# Side-chain replacements in a minibinder against BHb

A loop methionine, flanked in the sequence by a nearby histidine and a pair of arginines, marked the binding site on the target, BHb from Cytophagales. A helical minibinder of 92 residues was modelled against this site. All structures and effects on binding came from computation, and none was measured in an assay.

Target sequence: MNSGSSIYEVLGEEKIKVLVHHFYLYVAETPELRRLYPEKDLAPAEERLFLFLVHVFGGPSTYLEKRGHPMLRRRHFQWPIDEKMRNVWLNCMFKAMDQVEIETDIREALMNYFIKVANHMINR

Starting binder sequence: QLLARFEAMSDEEQLAFLRRYLPASQFRYLKRRLEYVAERAEEGDIDDDDLVDLALQAAAASIPPEGGRGKVSSDEVFALILVLLRRYAERR

Folding the sequences together gives this model.
Amino acid sequence: MNSGSSIYEVLGEEKIKVLVHHFYLYVAETPELRRLYPEKDLAPAEERLFLFLVHVFGGPSTYLEKRGHPMLRRRHFQWPIDEKMRNVWLNCMFKAMDQVEIETDIREALMNYFIKVANHMINR
Amino acid sequence: QLLARFEAMSDEEQLAFLRRYLPASQFRYLKRRLEYVAERAEEGDIDDDDLVDLALQAAAASIPPEGGRGKVSSDEVFALILVLLRRYAERR
């Protein structure tokens, strides 16, 4: 029925922005994850993830215009990612989702998606 | 059964089938990704991990906005996109 609709249209940019903001607040409080980011200021990383999620959820493709095709594993080649780090990353994301009002079914779908992505990123 | 039927389709039929489960903008990007994959594979510069990466990103747009499930789940859309990406990677 609504095959042309998207998560981006339903969730909205503001909720995605709040989600990403809280995610990076939790990253800043998590030394083992924070040290993987070379930047002194996480604001650029926050913008990159925001634009990425907007794109993959069906919104504008500003991310592609700035960064090209997203090759997540290749861009994180230098990052040692094992199951422990995956769980740390997921914990930050799930805590951030708790700070945003998201419909239960949509929340579950996003959790499943983030789990698949995080599993894909394991390189150790 | 869906995967076997999809694999038996022509390239054009596979694209038409997937168009039903992706927003128009994301379907256009899928086509660009297929061209990208064919080019990188011809140069020996793409592996299966890259294809899984691209399929995961493309399938995100198939997540139902109301949370319900359509006739084809997002997990199934992921698998179909991966089949198509692998087919394009082997076209050399």

Each mutant was made from the best design so far, called the template, and compared with it. A replacement was carried forward only when its mutant became the new template.

## 1. p.Leu56Asn

Binder Leu56, in helix 4, lay against target Lys116 and His120. Predicted binding after p.Leu56Asn was reduced. The mutant could not be placed reliably on the target, so its contacts were unknown. A polar amide probably substituted poorly for leucine's hydrocarbon surface.

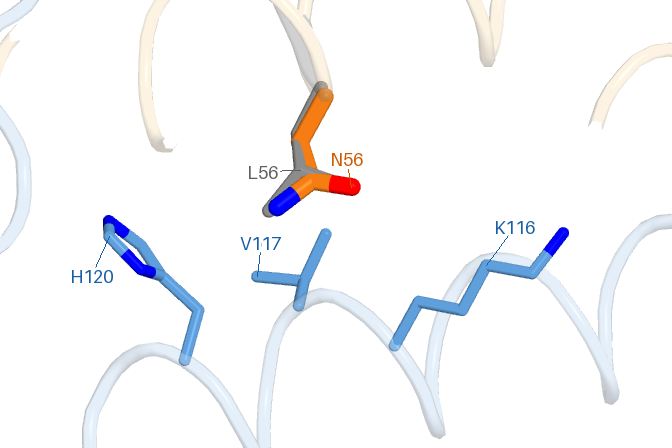
The p.Leu56Asn mutant overlaid on the template's pose, with the old side chain gray, the new one orange, and target Lys116, Val117 and His120 blue. The close-ups each come from a single predicted structure, whose polar contacts are dashed; a bond that most other predictions lack is treated as absent in the text.

## 2. p.Arg33Tyr

Binder Arg33, in helix 3, touched target His69. Calculations indicated that p.Arg33Tyr favored complex formation, and this mutant became the template. Tyrosine kept that contact while packing against and hydrogen-bonding to target His55, and binder Pro23, Ser25 and Tyr29 also gained contacts. A ring bridging both histidines may have seated the helix better.

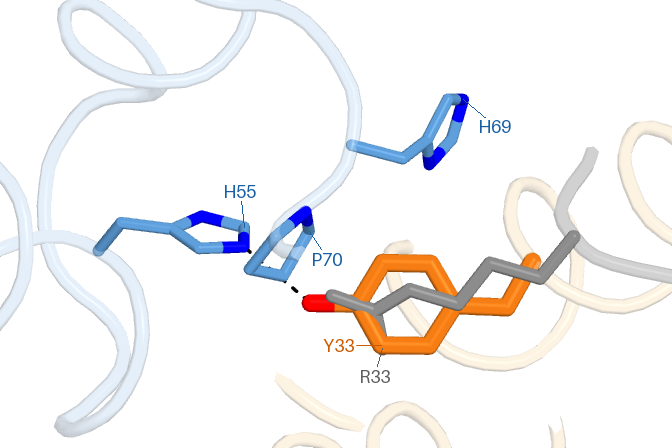
The p.Arg33Tyr replacement beside target His55, His69 and Pro70.

## 3. p.Gln57Asp

Binder Gln57, in helix 4, touched target Phe52, Val56 and Pro70 and hydrogen-bonded to Tyr113. Introducing p.Gln57Asp brought a decline in predicted binding. Aspartate bonded to target His55 and retained Val56 and Pro70, but lost Phe52 and Tyr113. Its shorter reach and its charge probably suited this largely nonpolar pocket less well.

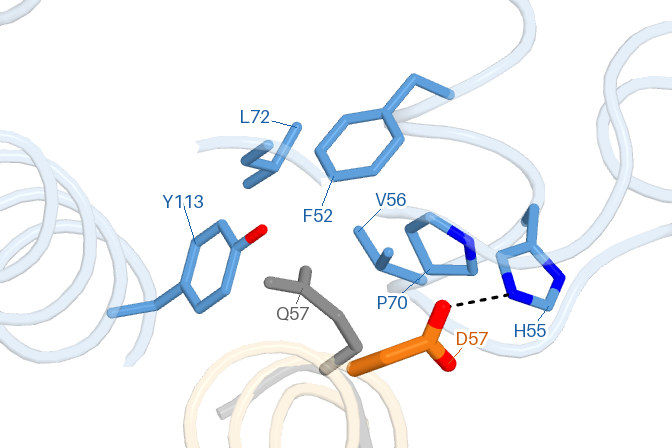
The p.Gln57Asp replacement among target Phe52, His55, Val56, Pro70 and Tyr113.

## 4. p.Ser74Trp

Binder Ser74, in helix 5, only grazed target Lys116. With p.Ser74Trp, the binder was predicted to be on par with the template, which was retained. The indole rested against the lysine, but this added contact apparently offered little net benefit.

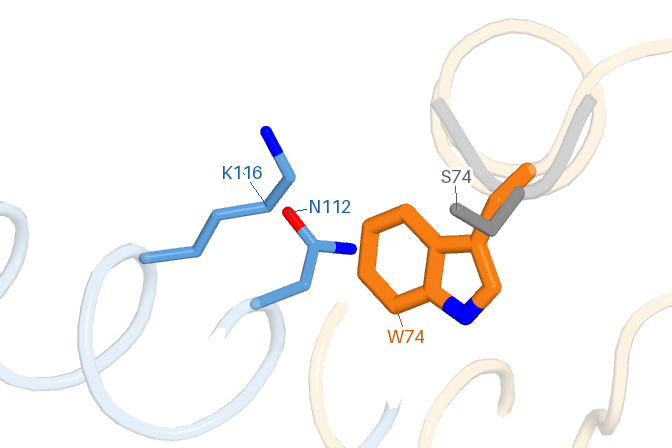
The p.Ser74Trp replacement near target Asn112 and Lys116.

## 5. p.Gln26Trp

Binder Gln26, in helix 3, hydrogen-bonded to the backbone of target Val56 and touched Gly58. Modelled binding after p.Gln26Trp was weaker. Tryptophan lay against target His55 instead, while binder Pro23 and Ser25 lost interactions with the target's loops. The bulky ring may have displaced its neighbours.

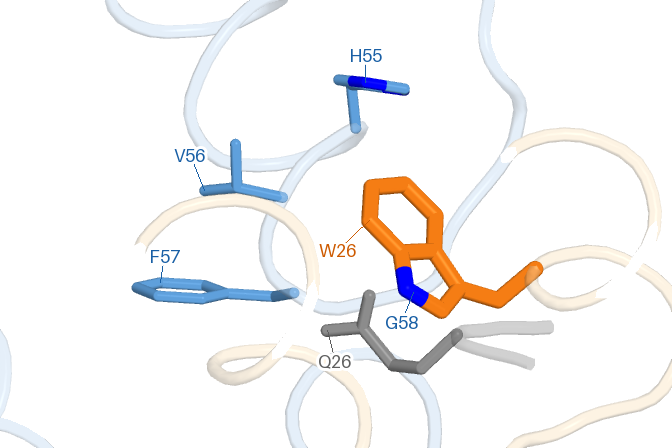
The p.Gln26Trp replacement with target His55, Val56, Phe57 and Gly58.

## 6. p.Tyr36Phe

Binder Tyr36, in helix 3, rested against target His69 and Met71. By calculation, p.Tyr36Phe favored complex formation, and it was carried into the template. Phenylalanine touched the same residues, so the contacts did not explain the gain. Possibly the hydroxyl had been costly to withdraw from water.

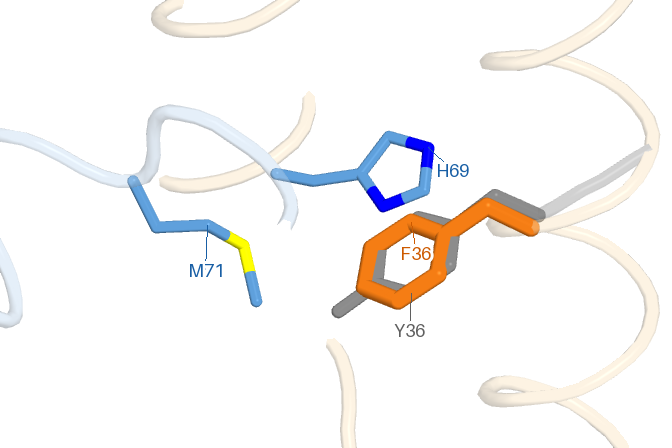
The p.Tyr36Phe replacement beside target His69 and Met71.

## 7. p.Asp49Val

Binder Asp49, in helix 4, lay against target Arg73 and formed a salt bridge with it. Introducing p.Asp49Val produced a steep decline in predicted binding. No dependable arrangement of the complex emerged. Valine cannot pair with a charge and is a modest helix former, and either property could have contributed.

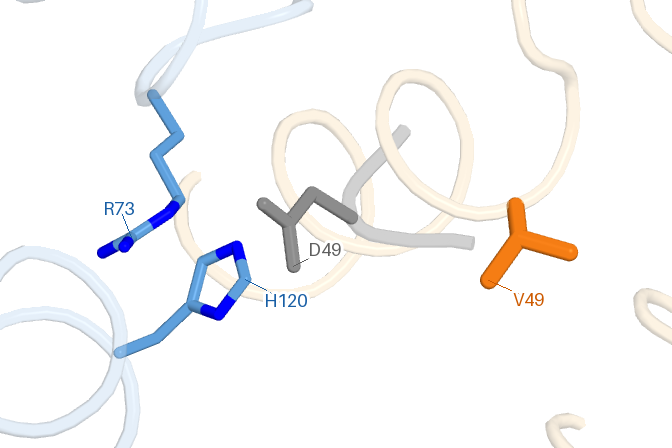
The p.Asp49Val mutant overlaid on the template's pose, near target Arg73 and His120.

## 8. p.Phe27Tyr

Binder Phe27, in helix 3, had no persistent contact with the target. The p.Phe27Tyr mutant was expected to bind about as well as the template and was not adopted. Tyrosine likewise found no steady partner, which probably explained why its hydroxyl mattered so little.

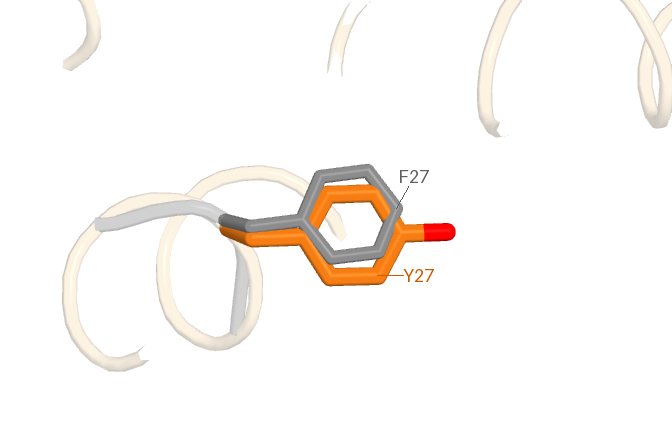
The p.Phe27Tyr replacement, with no target residue close enough to draw.

## 9. p.Asp50Ser

Binder Asp50, in helix 4, touched target Met71 and formed a salt bridge with Arg74. Computed binding after p.Asp50Ser was greatly reduced. The mutant's placement on the target was uncertain. As at binder position 49, removing a carboxylate plausibly left a target arginine less well compensated.

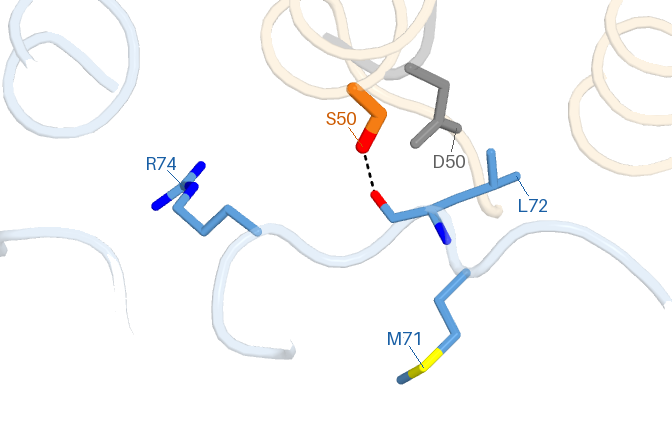
The p.Asp50Ser replacement with target Met71, Leu72 and Arg74.

## 10. p.Arg32Ser

Binder Arg32, in helix 3, merely brushed target Ser61, Leu64 and His69. Calculations indicated that p.Arg32Ser favored the complex, making this mutant the template. Serine hydrogen-bonded to target His69 through both side chain and backbone. Binder Ala60, Ala61 and Ile63 gained contacts, including a backbone hydrogen bond to target Val56, although binder Asp49 and Gln57 lost some packing. A small polar residue may have let the surfaces settle together.

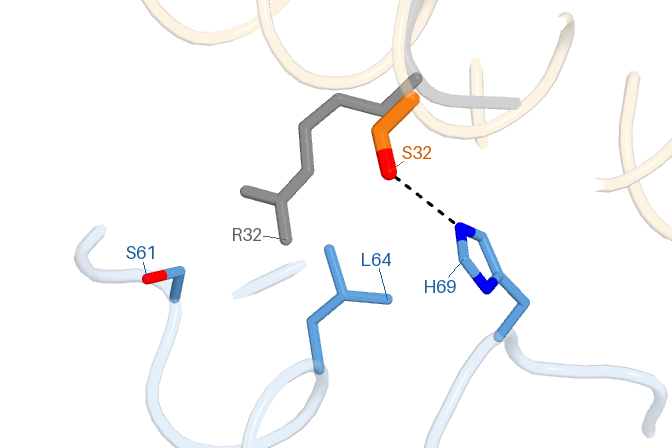
The p.Arg32Ser replacement near target Ser61, Leu64 and His69.

## 11. p.Tyr33Ser

Binder Tyr33 now touched target His55, His69 and Pro70, keeping its hydrogen bond to His55. Introducing p.Tyr33Ser caused a large fall in predicted binding. Serine bonded to target His69 but lost the other partners, and binder Tyr29 shifted its contacts from target Gly59 and Ser61 toward His69 and Pro70. Like the original arginine, serine did not engage target His55, suggesting that the aromatic bridge mattered.

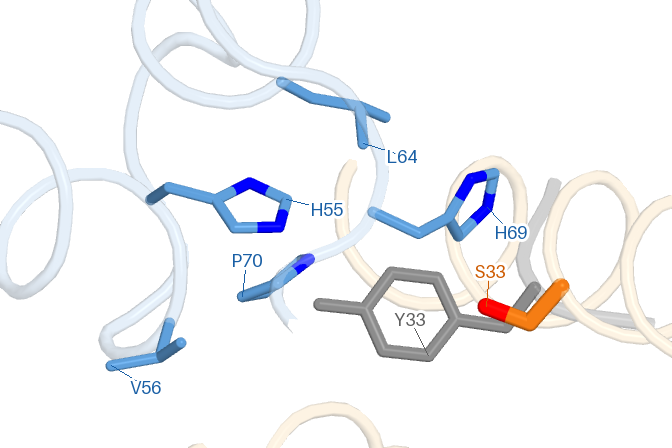
The p.Tyr33Ser replacement among target His55, Val56, Leu64, His69 and Pro70.

## 12. p.Asp45Tyr

Binder Asp45, in a loop, formed a salt bridge with target Arg74. With p.Asp45Tyr, the design was predicted to be a poorer binder than the template. Tyrosine scarcely reached the arginine, and binder Ala61 lost its backbone bonds to target Ile7 and Val56. Binder Asp47 took up a salt bridge to the same arginine, apparently without making good the loss.

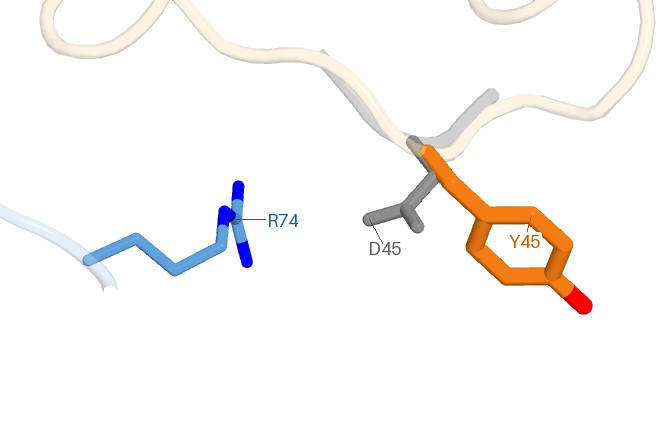
The p.Asp45Tyr replacement beside target Arg74.

## 13. p.Ser32Tyr

Binder Ser32 was hydrogen-bonded to target His69. Predicted binding after p.Ser32Tyr was sharply reduced. Tyrosine made only glancing contact with target Leu64 and His69, and the backbone bonds from binder Ala61 to the target disappeared. Both arginine and tyrosine thus fared worse than serine, consistent with a preference for a small hydrogen-bonding residue.

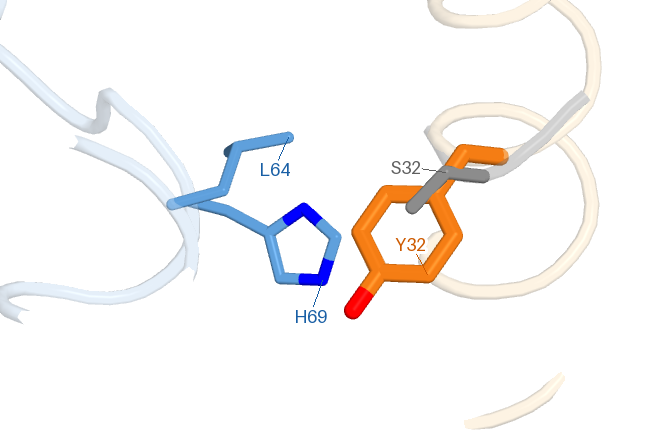
The p.Ser32Tyr replacement near target Leu64 and His69.

## 14. p.Pro23Ile

Binder Pro23, in the loop before helix 3, sat against target Ser5 and Ser6. Calculations indicated that p.Pro23Ile strongly disfavored complex formation. The binder's position was too uncertain for contacts to be assigned. Proline restricts backbone rotation and may have held this loop in a suitable shape.

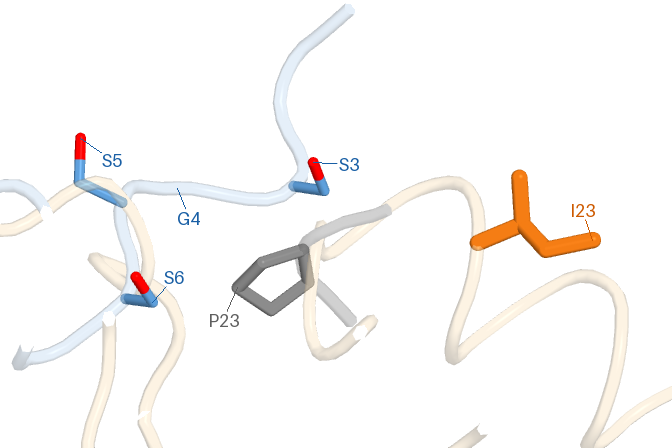
The p.Pro23Ile mutant overlaid on the template's pose, with target Ser3, Gly4, Ser5 and Ser6.

## 15. p.Asp53Phe

Binder Asp53, in helix 4, touched target Met71, Leu72 and His120 and hydrogen-bonded to the backbone of Leu72 and Arg73. Introducing p.Asp53Phe gave a large decline in modelled binding. The ring added contacts with target Phe52, Pro70 and Met121, but the hydrogen bonds vanished, as did the salt bridge from binder Asp45 to target Arg74. Aspartate had probably capped the start of a target helix, a role that extra nonpolar packing could not fill.

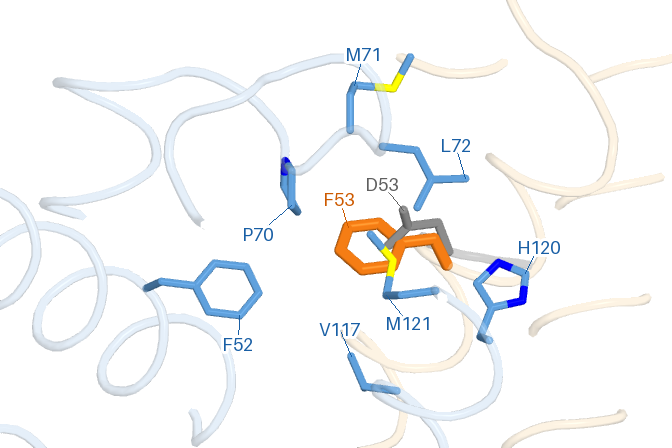
The p.Asp53Phe replacement among target Phe52, Pro70, Met71, Leu72, His120 and Met121.

## 16. p.Gln57Val

In this template, binder Gln57 touched target Pro70 and Tyr113 and hydrogen-bonded to the latter. With p.Gln57Val, the design was predicted to be a far poorer binder. Valine met target Phe52, Val56 and Pro70, while binder Asp53 and Leu56 lost packing. Despite some gains elsewhere, valine, like aspartate, missed target Tyr113, suggesting that glutamine's length and amide were valuable.

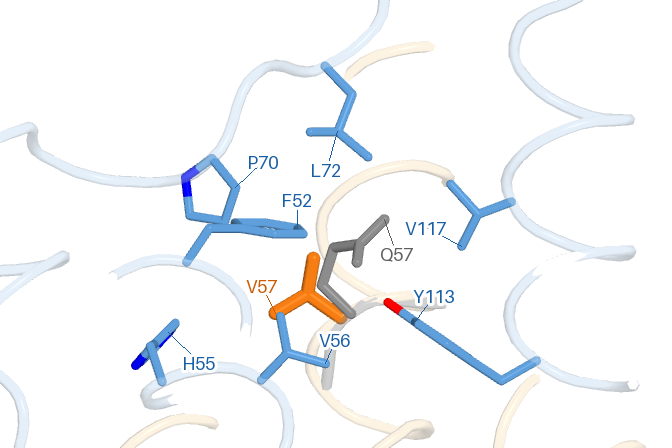
The p.Gln57Val replacement among target Phe52, Val56, Pro70 and Tyr113.

## 17. p.Ser25Arg

Binder Ser25, in helix 3, touched target Gly58 and hydrogen-bonded to its backbone. Expected binding after p.Ser25Arg was reduced. Arginine lay along target Gly58, Gly59 and Pro60 without that bond, and binder Ala60, Ala61 and Ile63 lost contacts. A short hydroxyl side chain probably matched this glycine-rich loop better.

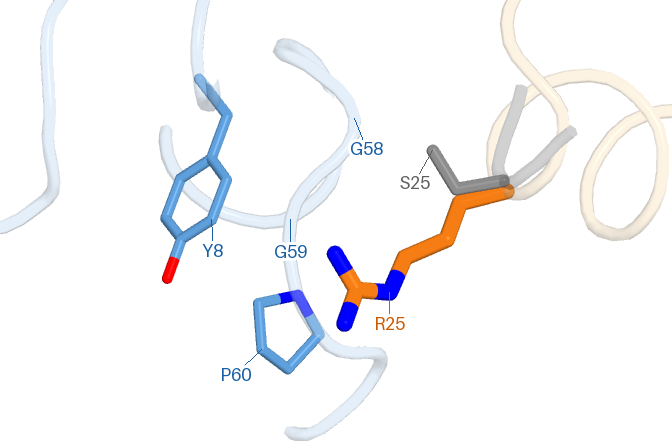
The p.Ser25Arg replacement near target Tyr8, Gly58, Gly59 and Pro60.

## The final design

The best design was mutant 10, which combined p.Arg33Tyr, p.Tyr36Phe and p.Arg32Ser, all in helix 3. It was predicted to be a far better binder than the starting design, and its interface was modelled with confidence.

Final binder sequence: QLLARFEAMSDEEQLAFLRRYLPASQFRYLKSYLEFVAERAEEGDIDDDDLVDLALQAAAASIPPEGGRGKVSSDEVFALILVLLRRYAERR

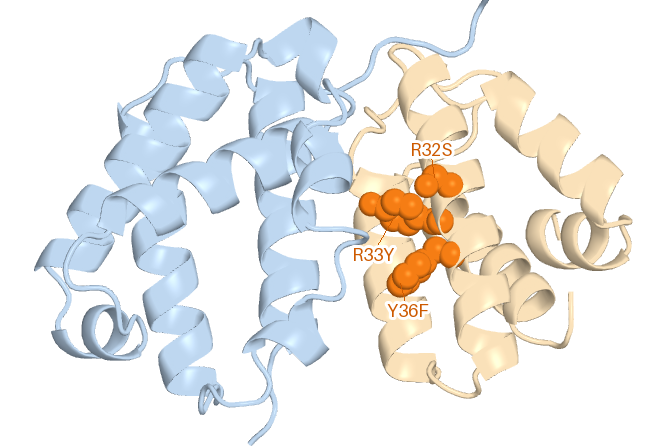
The final complex, with the target pale blue, the binder pale orange, and side chains that differ from the start as orange spheres.

## What this target wanted from a binder

On binder helix 3, the predictions favored a small hydrogen-bonding residue at position 32 beside target His69, a tyrosine at 33 spanning target His55 and His69, and a phenylalanine at 36 against target His69 and Met71. Nearby, binder Pro23, Ser25 and Gln26 were each preferred to the bulkier alternative tried.

Around helix 4, they favored aspartates at binder positions 45, 49 and 50, facing target Arg73 and Arg74, and at 53, bonding to the target backbone. Nonpolar leucine suited binder position 56, and a glutamine able to reach target Tyr113 suited 57. Binder Tyr29, Ala60, Ala61 and Ile63 also lined the modelled interface, although they were never replaced.

The predictions argued against removing those carboxylates, shortening binder Gln57, or trading well-placed hydrogen bonds for bulk. Larger side chains at binder positions 27 and 74 offered no clear computed advantage.